Target, the bacterial UPF0251 protein BWY34_00285: MLLEKKKRLLGSKMKKSSNFVLLDFKIMARPRRFKRICFNPSVDYFKPRGIPLNSLKVVELSFEEMETLRLKDVRKMDQIDAAKEMNTSQSTFQRILSSAREKVSFALVNGYAIKIIKE

Starting design, a 69-residue minibinder: GDDDDDDDDDWKYMGEAFQAMYDAAAAIKAAADDDDDDGDGDPQKKLQKKMYKAMDKAWDKAWKKARKS

Predicted structure:
Amino acid sequence: MLLEKKKRLLGSKMKKSSNFVLLDFKIMARPRRFKRICFNPSVDYFKPRGIPLNSLKVVELSFEEMETLRLKDVRKMDQIDAAKEMNTSQSTFQRILSSAREKVSFALVNGYAIKIIKE
Amino acid sequence: GDDDDDDDDDWKYMGEAFQAMYDAAAAIKAAADDDDDDGDGDPQKKLQKKMYKAMDKAWDKAWKKARKS
């Protein structure tokens, strides 16, 4: 059961950033989490400062898109290794990565919020 | 460990990188307004290029921190 690894991870790292789930309660509601992570803010979105979220249009990034960014742009992995890590082909990985980068750049340029969605 | 826990730090640094990119975008937008030289083509494309560059640097910095920790 993969939940046990995630629980352990959540219990140790997320609690810092997290207000949050602080409790691990709803662990069953959390399995939709990739490796989960505490984002800077403790919510799963990012936005320009000084503008309320209600006023912002939102660009949604899937977990797959976030993962491609992590593997390629944070880890600097070769595409072959990164695609293998995601159990996908290189061409599919490249498409998802290009989509993710385009969405992020679009949000930054136009001042949209970026929301991370499960699925 | 050498193969078991690096992903958690990566996600933390991705959040920091996104925030840094928003901050860089704000600075680039302010510079673009100050520049006011739209004769050279598409100012939005120019801003986009600067943002890609800032994004790459912010990701690289986050990655270096993750590896060093």

The binder's two helices lay across a hydrophobic stretch of the target that included Phe46, Met66, Leu69, Val74, Val104, Leu108 and Val109. Positively charged target residues, among them Arg49, Arg70 and Arg75, bordered this site. All structures and outcomes described here were computed predictions about the interface, not measurements. Each candidate was made from the best design so far, called the working design, and compared with it.

## Candidate 1: Phe18

The first edit changed phenylalanine 18 to tyrosine in the binder's first helix, where the ring had rested against target Phe46, Met66 and Val104. The candidate ranked about level with the working design and was not kept. Tyr18 traded target Met66 for Ile114, and two hydrogen bonds to the target backbone disappeared elsewhere. The site apparently accepted a hydroxyl without profiting from it.

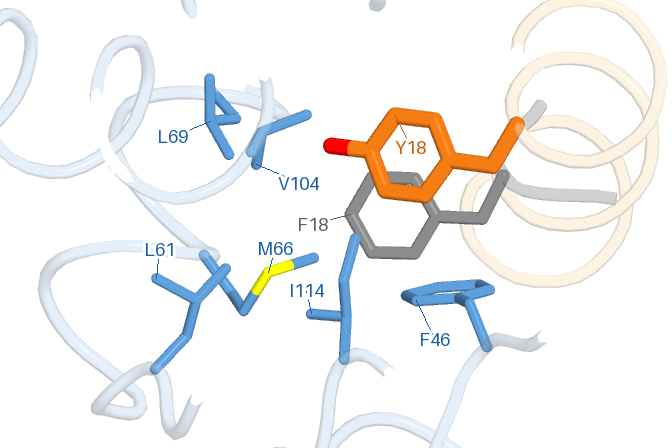
Phenylalanine 18 to tyrosine, with the old side chain gray, the new one orange, and target residues including Phe46, Met66 and Ile114 blue. In every panel, a dashed line is a polar contact in that particular model; only those that persist from model to model count as bonds in the text.

## Candidate 2: Asp10, Lys29, Ala31

This candidate combined aspartate 10 to isoleucine, lysine 29 to alanine and alanine 31 to glutamate. Asp10 had formed salt bridges with target Arg70 and Arg75, Lys29 had grazed the target around Val109, and Ala31 had no regular partner. It scored far below the working design. The binder could not be placed reliably; losing the acid between two arginines was a plausible cause, though not an isolated one.

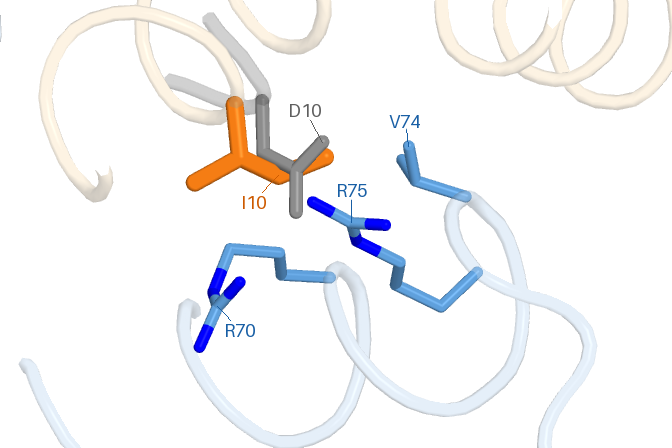
Aspartate 10 to isoleucine, overlaid on the earlier pose beside target Arg70, Val74 and Arg75.

## Candidate 3: Met21, Lys29, Gln48

Next came methionine 21 to leucine, lysine 29 to glutamate and glutamine 48 to serine. Met21 had leaned on target Leu108, while the other two skimmed Val109. By the model, this candidate was much less likely to bind. No dependable arrangement emerged, leaving the cause open, although glutamate may have been a poor neighbor for the target's backbone carbonyls near Val109.

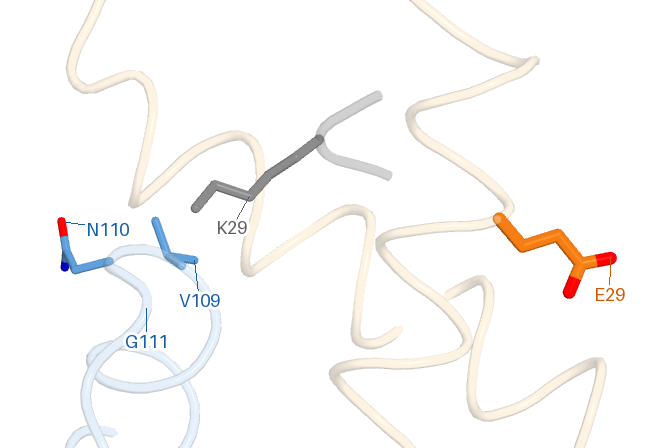
Lysine 29 to glutamate, overlaid on the earlier pose near target Val109, Asn110 and Gly111.

## Candidate 4: Gln19, Met51, Trp59

The edits were glutamine 19 to arginine, methionine 51 to threonine and tryptophan 59 to phenylalanine. On the target, Gln19 had brushed Lys47 and Arg49, Met51 had touched Val109, and Trp59 had covered Leu69 and Asp73. The candidate ranked far lower and had no trustworthy pose. Shrinking two hydrophobic side chains could have been responsible, as could adding positive charge beside a basic patch.

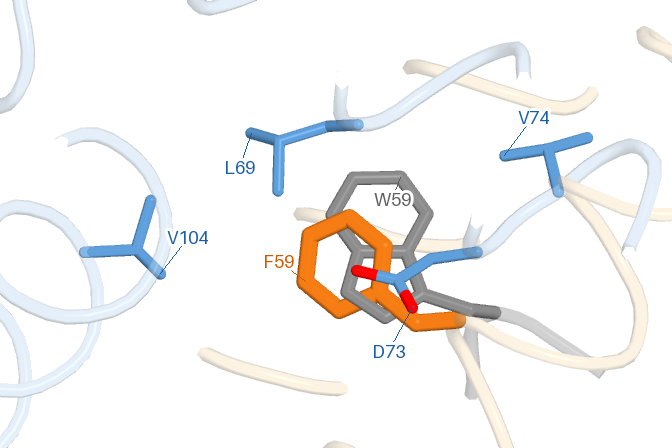
Tryptophan 59 to phenylalanine, overlaid on the earlier pose with target Leu69, Asp73 and Val74.

## Candidate 5: Trp63

A single edit in the second helix changed tryptophan 63 to tyrosine. The indole had contacted only target Val74. The edit was expected to enhance affinity greatly, and this became the working design. Tyr63 reached target Arg75 and Lys76 as well as Val74. Farther away, binder Phe18 gained target Ile114, and binder Lys29 met target Val109 and hydrogen-bonded to the Leu108 backbone. The smaller ring with its polar tip probably suited this charged edge and let the whole binder settle.

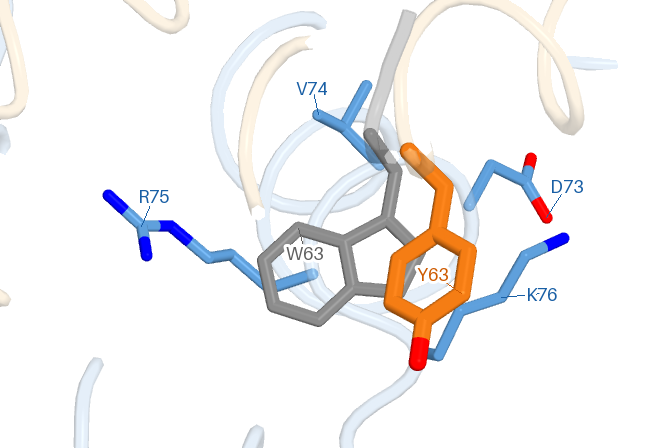
Tryptophan 63 to tyrosine, with target Asp73, Val74, Arg75 and Lys76.

## Candidate 6: Asp6, Asp7

Aspartate 6 to arginine was paired with aspartate 7 to alanine, where the first helix began. Asp6 had scarcely reached target Arg75, whereas Asp7 had a salt bridge with target Arg70. The candidate scored above the working design, and both edits were carried forward. The contacts did not explain this: the bridge was gone, and Arg6 sat near the like-charged target Arg75. Trimming the binder's long run of aspartates may have eased repulsion within its own chain.

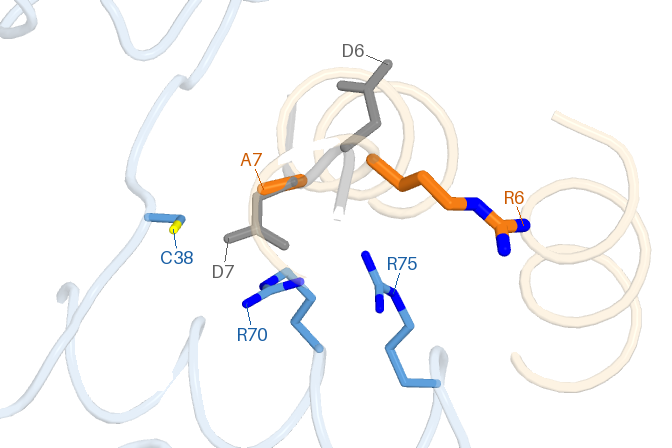
Aspartate 6 to arginine and aspartate 7 to alanine, superposed in the new pose near target Cys38, Arg70 and Arg75.

## Candidate 7: Tyr22

Changing tyrosine 22 to phenylalanine removed a hydroxyl. Tyr22 had nestled among target Phe46, Lys47, Pro48, Leu108 and Ile114, hydrogen-bonding to the backbone of Tyr112 and Ile114. Predicted affinity was essentially unchanged, and tyrosine stayed. Phe22 lost those bonds but kept the packing, suggesting that the ring mattered most. Interface hydrogen bonds often do little more than replace bonds to water.

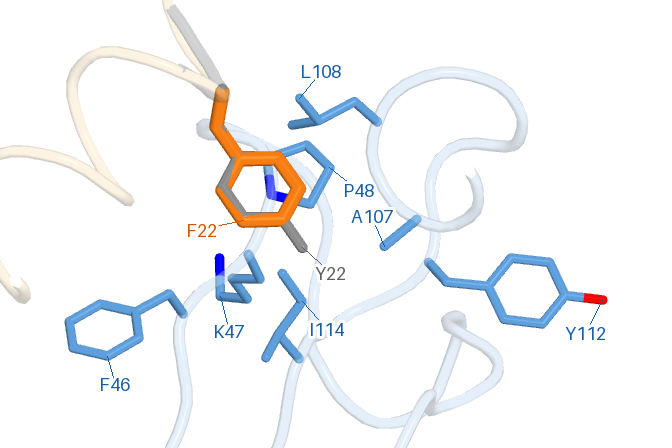
Tyrosine 22 to phenylalanine among target Phe46, Pro48, Leu108, Tyr112 and Ile114.

## Candidate 8: Phe18, Met55, Trp59

This candidate changed phenylalanine 18 to isoleucine, methionine 55 to asparagine and tryptophan 59 to arginine. Their target partners had included Phe46 and Met66 for Phe18, Val104 and Leu108 for Met55, and Leu69 and Val74 for Trp59. Together the edits were predicted to destabilize the complex severely. No clear binding mode remained, probably because one ring was lost and two other hydrophobic residues turned polar.

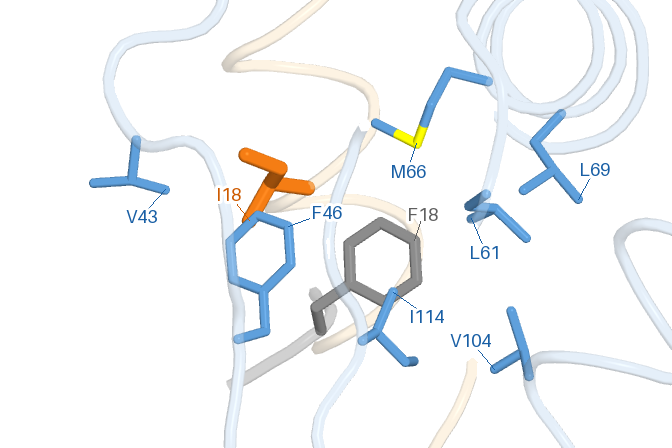
Phenylalanine 18 to isoleucine, overlaid on the earlier pose among target Phe46, Met66, Val104 and Ile114.

## Candidate 9: Asp3, Asp4, Met14

Aspartate 3 to lysine and aspartate 4 to tyrosine accompanied methionine 14 to isoleucine. On the target, Asp3 had lain near Glu85, Asp4 had paired with Arg36, and Met14 had spanned Met66, Leu69, Arg70 and Val74. The candidate scored about the same and was set aside. Neither new loop residue held a contact, and Ile14 retained only target Arg70 and Val74. A shorter hydrophobic side chain seemed tolerable, at least in this combination.

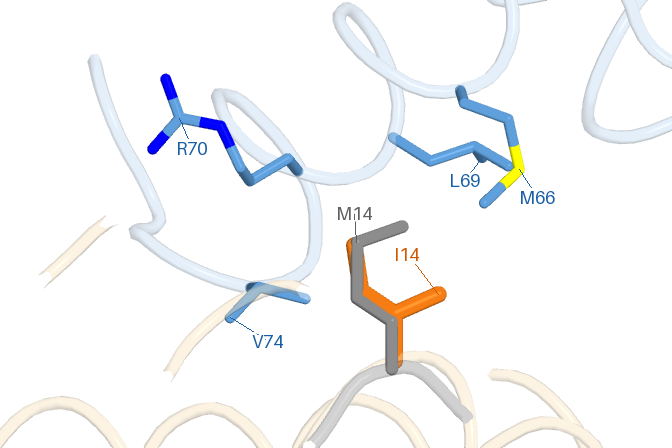
Methionine 14 to isoleucine, with target Met66, Leu69, Arg70 and Val74.

## Candidate 10: Asp8, Gln19

The edits were aspartate 8 to serine and glutamine 19 to methionine. Asp8 had no lasting contact, and Gln19 had lain against target Arg49. The ranking hardly moved, so neither edit was kept. Ser8 remained free, while Met19 added target Phe46, perhaps too peripherally to matter.

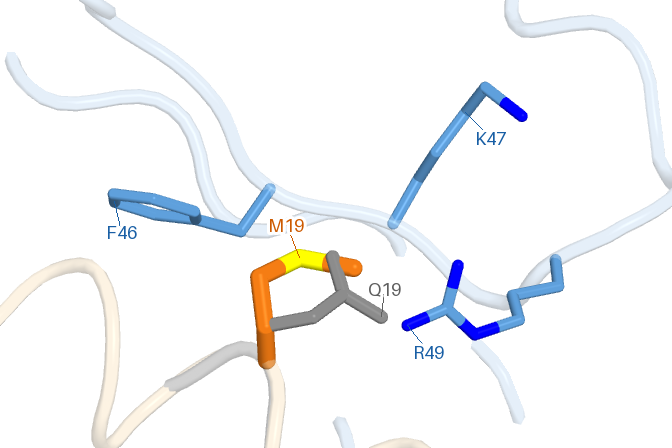
Glutamine 19 to methionine, beside target Phe46, Lys47 and Arg49.

## Candidate 11: Asp2, Trp11, Lys29

This candidate joined aspartate 2 to proline, tryptophan 11 to tyrosine and lysine 29 to histidine. Asp2 had been free. Trp11 had touched target Cys38, Phe39, Met66 and Arg70, bonding to the Cys38 backbone, and Lys29 had hydrogen-bonded to the backbone of target Leu108 and Val109. The candidate ranked higher and became the working design. Tyr11 gave up target Cys38 and Phe39 but gained a hydrogen bond to Glu67, His29 preserved the lysine's contacts, and Pro2 made none. The new bond may have helped, but no edit could be credited alone.

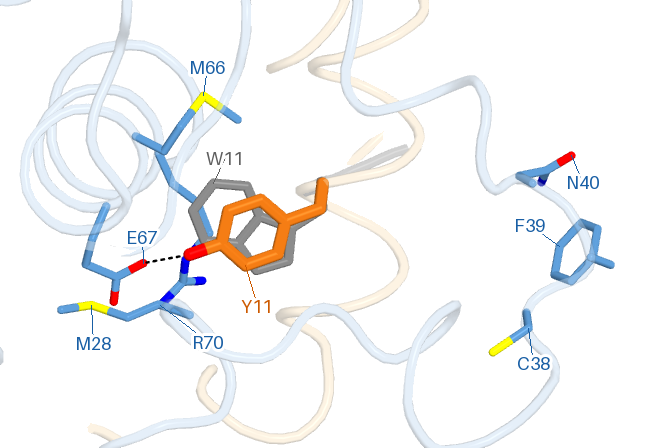
Tryptophan 11 to tyrosine, with target Cys38, Phe39, Met66, Glu67 and Arg70.

## Candidate 12: Asp3, Met14, Ala25

Three side chains grew: aspartate 3 to tyrosine, methionine 14 to tryptophan and alanine 25 to methionine. Asp3 had lacked a steady partner, Met14 had sat among target Met66, Leu69, Arg70 and Val74, and Ala25 had faced target Leu108. The model made binding far less likely and gave no reliable placement. Crowding at position 14 or 25 may have kept the first helix from seating.

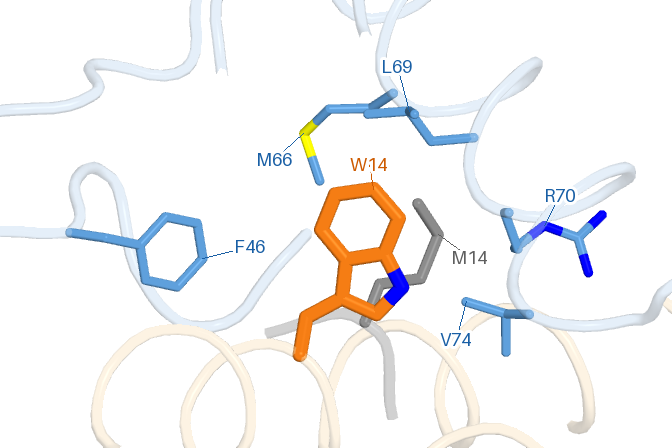
Methionine 14 to tryptophan, overlaid on the earlier pose among target Met66, Leu69, Arg70 and Val74.

## Candidate 13: Gln44, Trp59

Glutamine 44 to methionine came with tryptophan 59 to methionine. Gln44 had only brushed target Val109 and Asn110, while Trp59 had covered target Leu69, Asp73 and Val74. The pair was expected to reduce affinity sharply. Met44 settled on target Val109, but Met59 kept only Asp73, and binder Phe18 lost target Ile114. Removing the broad indole was the likelier cause, in line with candidates 4 and 8, although position 59 was never edited alone.

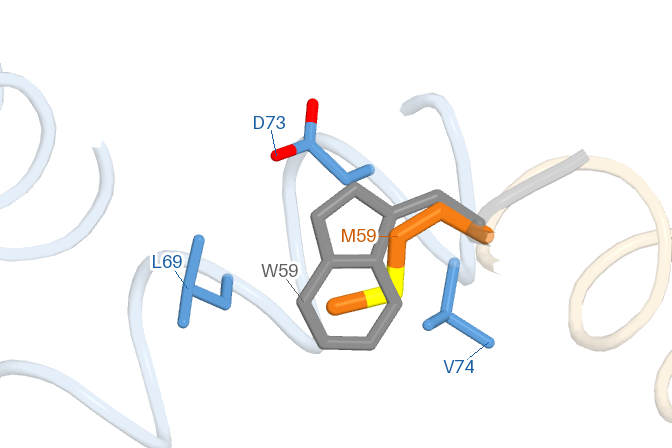
Tryptophan 59 to methionine, with target Leu69, Asp73 and Val74.

## Candidate 14: Tyr11, Ala25, Gln48

The edits were tyrosine 11 to tryptophan, alanine 25 to phenylalanine and glutamine 48 to glutamate. On the target, Tyr11 had bonded to Glu67, Ala25 had touched Leu108, and Gln48 had grazed Ser105 and Val109. The candidate scored below the working design. The binder shifted: Trp11 lacked the Glu67 bond, Phe25 reached target Leu108 and Val109, and binder His29 lost its hold on both. The bulky ring may have pried that end of the helix away.

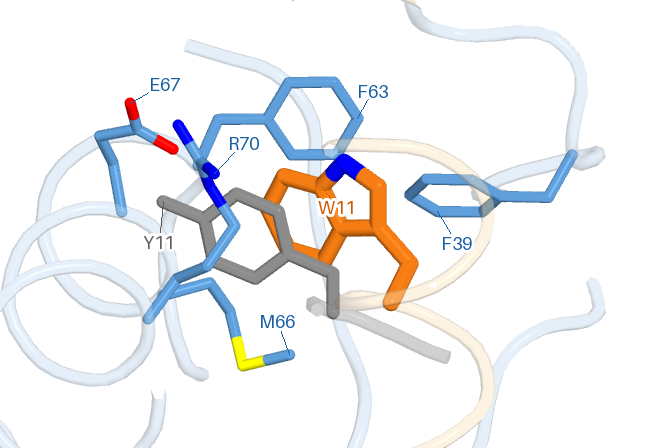
Tyrosine 11 to tryptophan, superposed in the new pose with target Phe39, Met66, Glu67 and Arg70.

## Candidate 15: Asp10, Ala62, Tyr63

This candidate changed aspartate 10 to glycine, alanine 62 to leucine and tyrosine 63 to methionine. Asp10 had bridged target Arg70 and Arg75; the other two had shared target Val74, with Tyr63 also meeting Lys76. It ranked much lower, and its position on the target was uncertain. Lost salt bridges, a helix loosened by glycine or a poorer fit around Val74 could each have contributed.

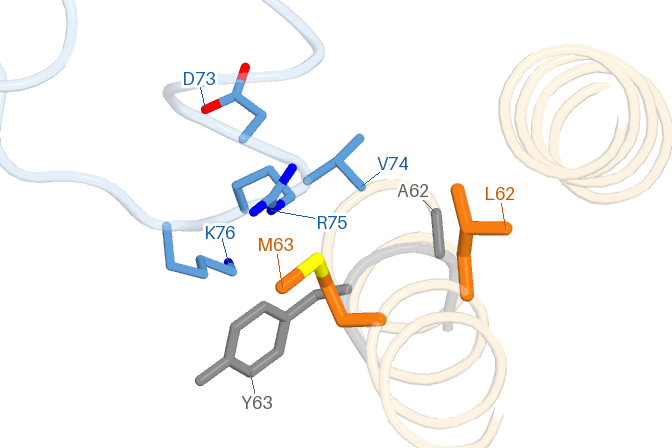
Alanine 62 to leucine and tyrosine 63 to methionine, near target Asp73, Val74, Arg75 and Lys76.

## Candidate 16: Gly1, Asp8, Tyr63

Here tyrosine 63 to methionine came with glycine 1 to lysine and aspartate 8 to serine. Tyr63 had rested on target Val74 and Lys76, Gly1 had been free, and Asp8 had skimmed target Ile27. The edits were predicted to destabilize the complex greatly. Met63 held only Val74, and the binder moved, losing some contacts with target Leu108 and Ile114. Since Ser8 had been tolerated in candidate 10, the missing tyrosine was the leading suspect.

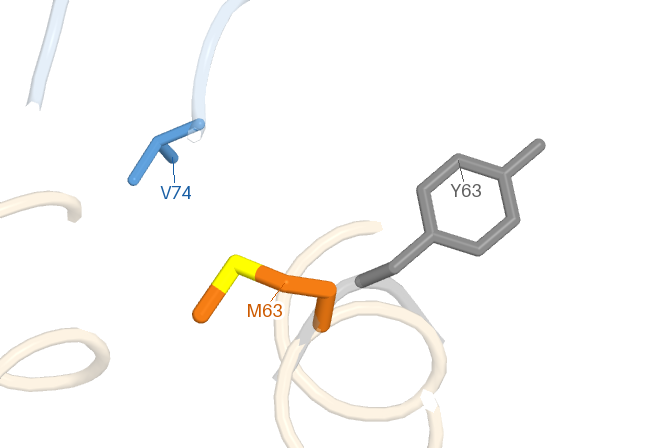
Tyrosine 63 to methionine, superposed in the new pose beside target Val74.

## Candidate 17: Met51

A lone edit changed methionine 51 to valine, where the second helix met target Leu108 and Val109. By the model, binding was about as likely as before, and methionine stayed. Val51 kept both partners, suggesting that a smaller hydrophobic residue sufficed.

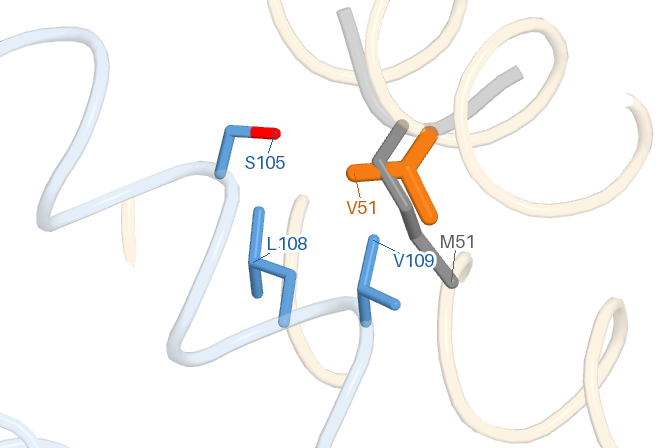
Methionine 51 to valine, with target Ser105, Leu108 and Val109.

## What the predictions favored

The best design overall was candidate 11: GPDDDRADDDYKYMGEAFQAMYDAAAAIHAAADDDDDDGDGDPQKKLQKKMYKAMDKAWDKAYKKARKS

It ranked far above the start and carried Pro2, Arg6, Ala7, Tyr11, His29 and Tyr63.

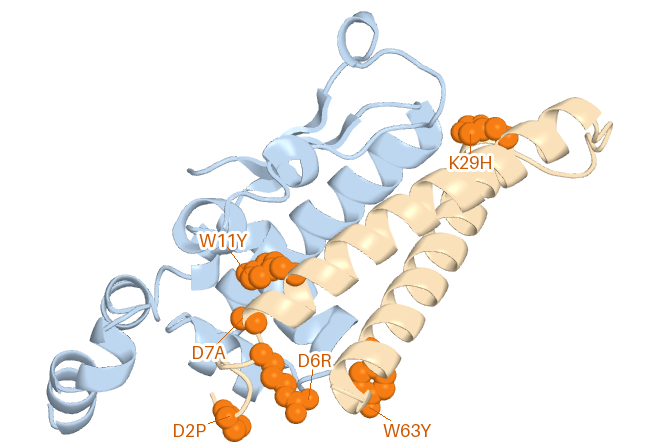
The final complex, with the target pale blue, the binder pale orange and side chains that differ from the start as orange spheres.

The predictions favored a binder with a closely fitted hydrophobic face. It had aromatic rings at positions 18 and 22 around target Phe46, where either phenylalanine or tyrosine served, and tryptophan at 59 over target Leu69 and Val74. Medium-sized nonpolar residues at binder positions 14, 21, 51 and 55 and a small one at 25 completed that face.

At the edges, the clearest preference was for binder Tyr63 beside target Val74 and Lys76, the only gain traced to a single edit. With less certainty, the predictions favored an acid at position 10 for target Arg70 and Arg75, tyrosine at 11 for target Glu67, and a hydrogen-bond donor at 29 for the target backbone at Leu108 and Val109. They disfavored combinations that replaced binder Asp10, Trp59 or Tyr63, added bulk at 14 or 25, or put polar side chains into the hydrophobic face.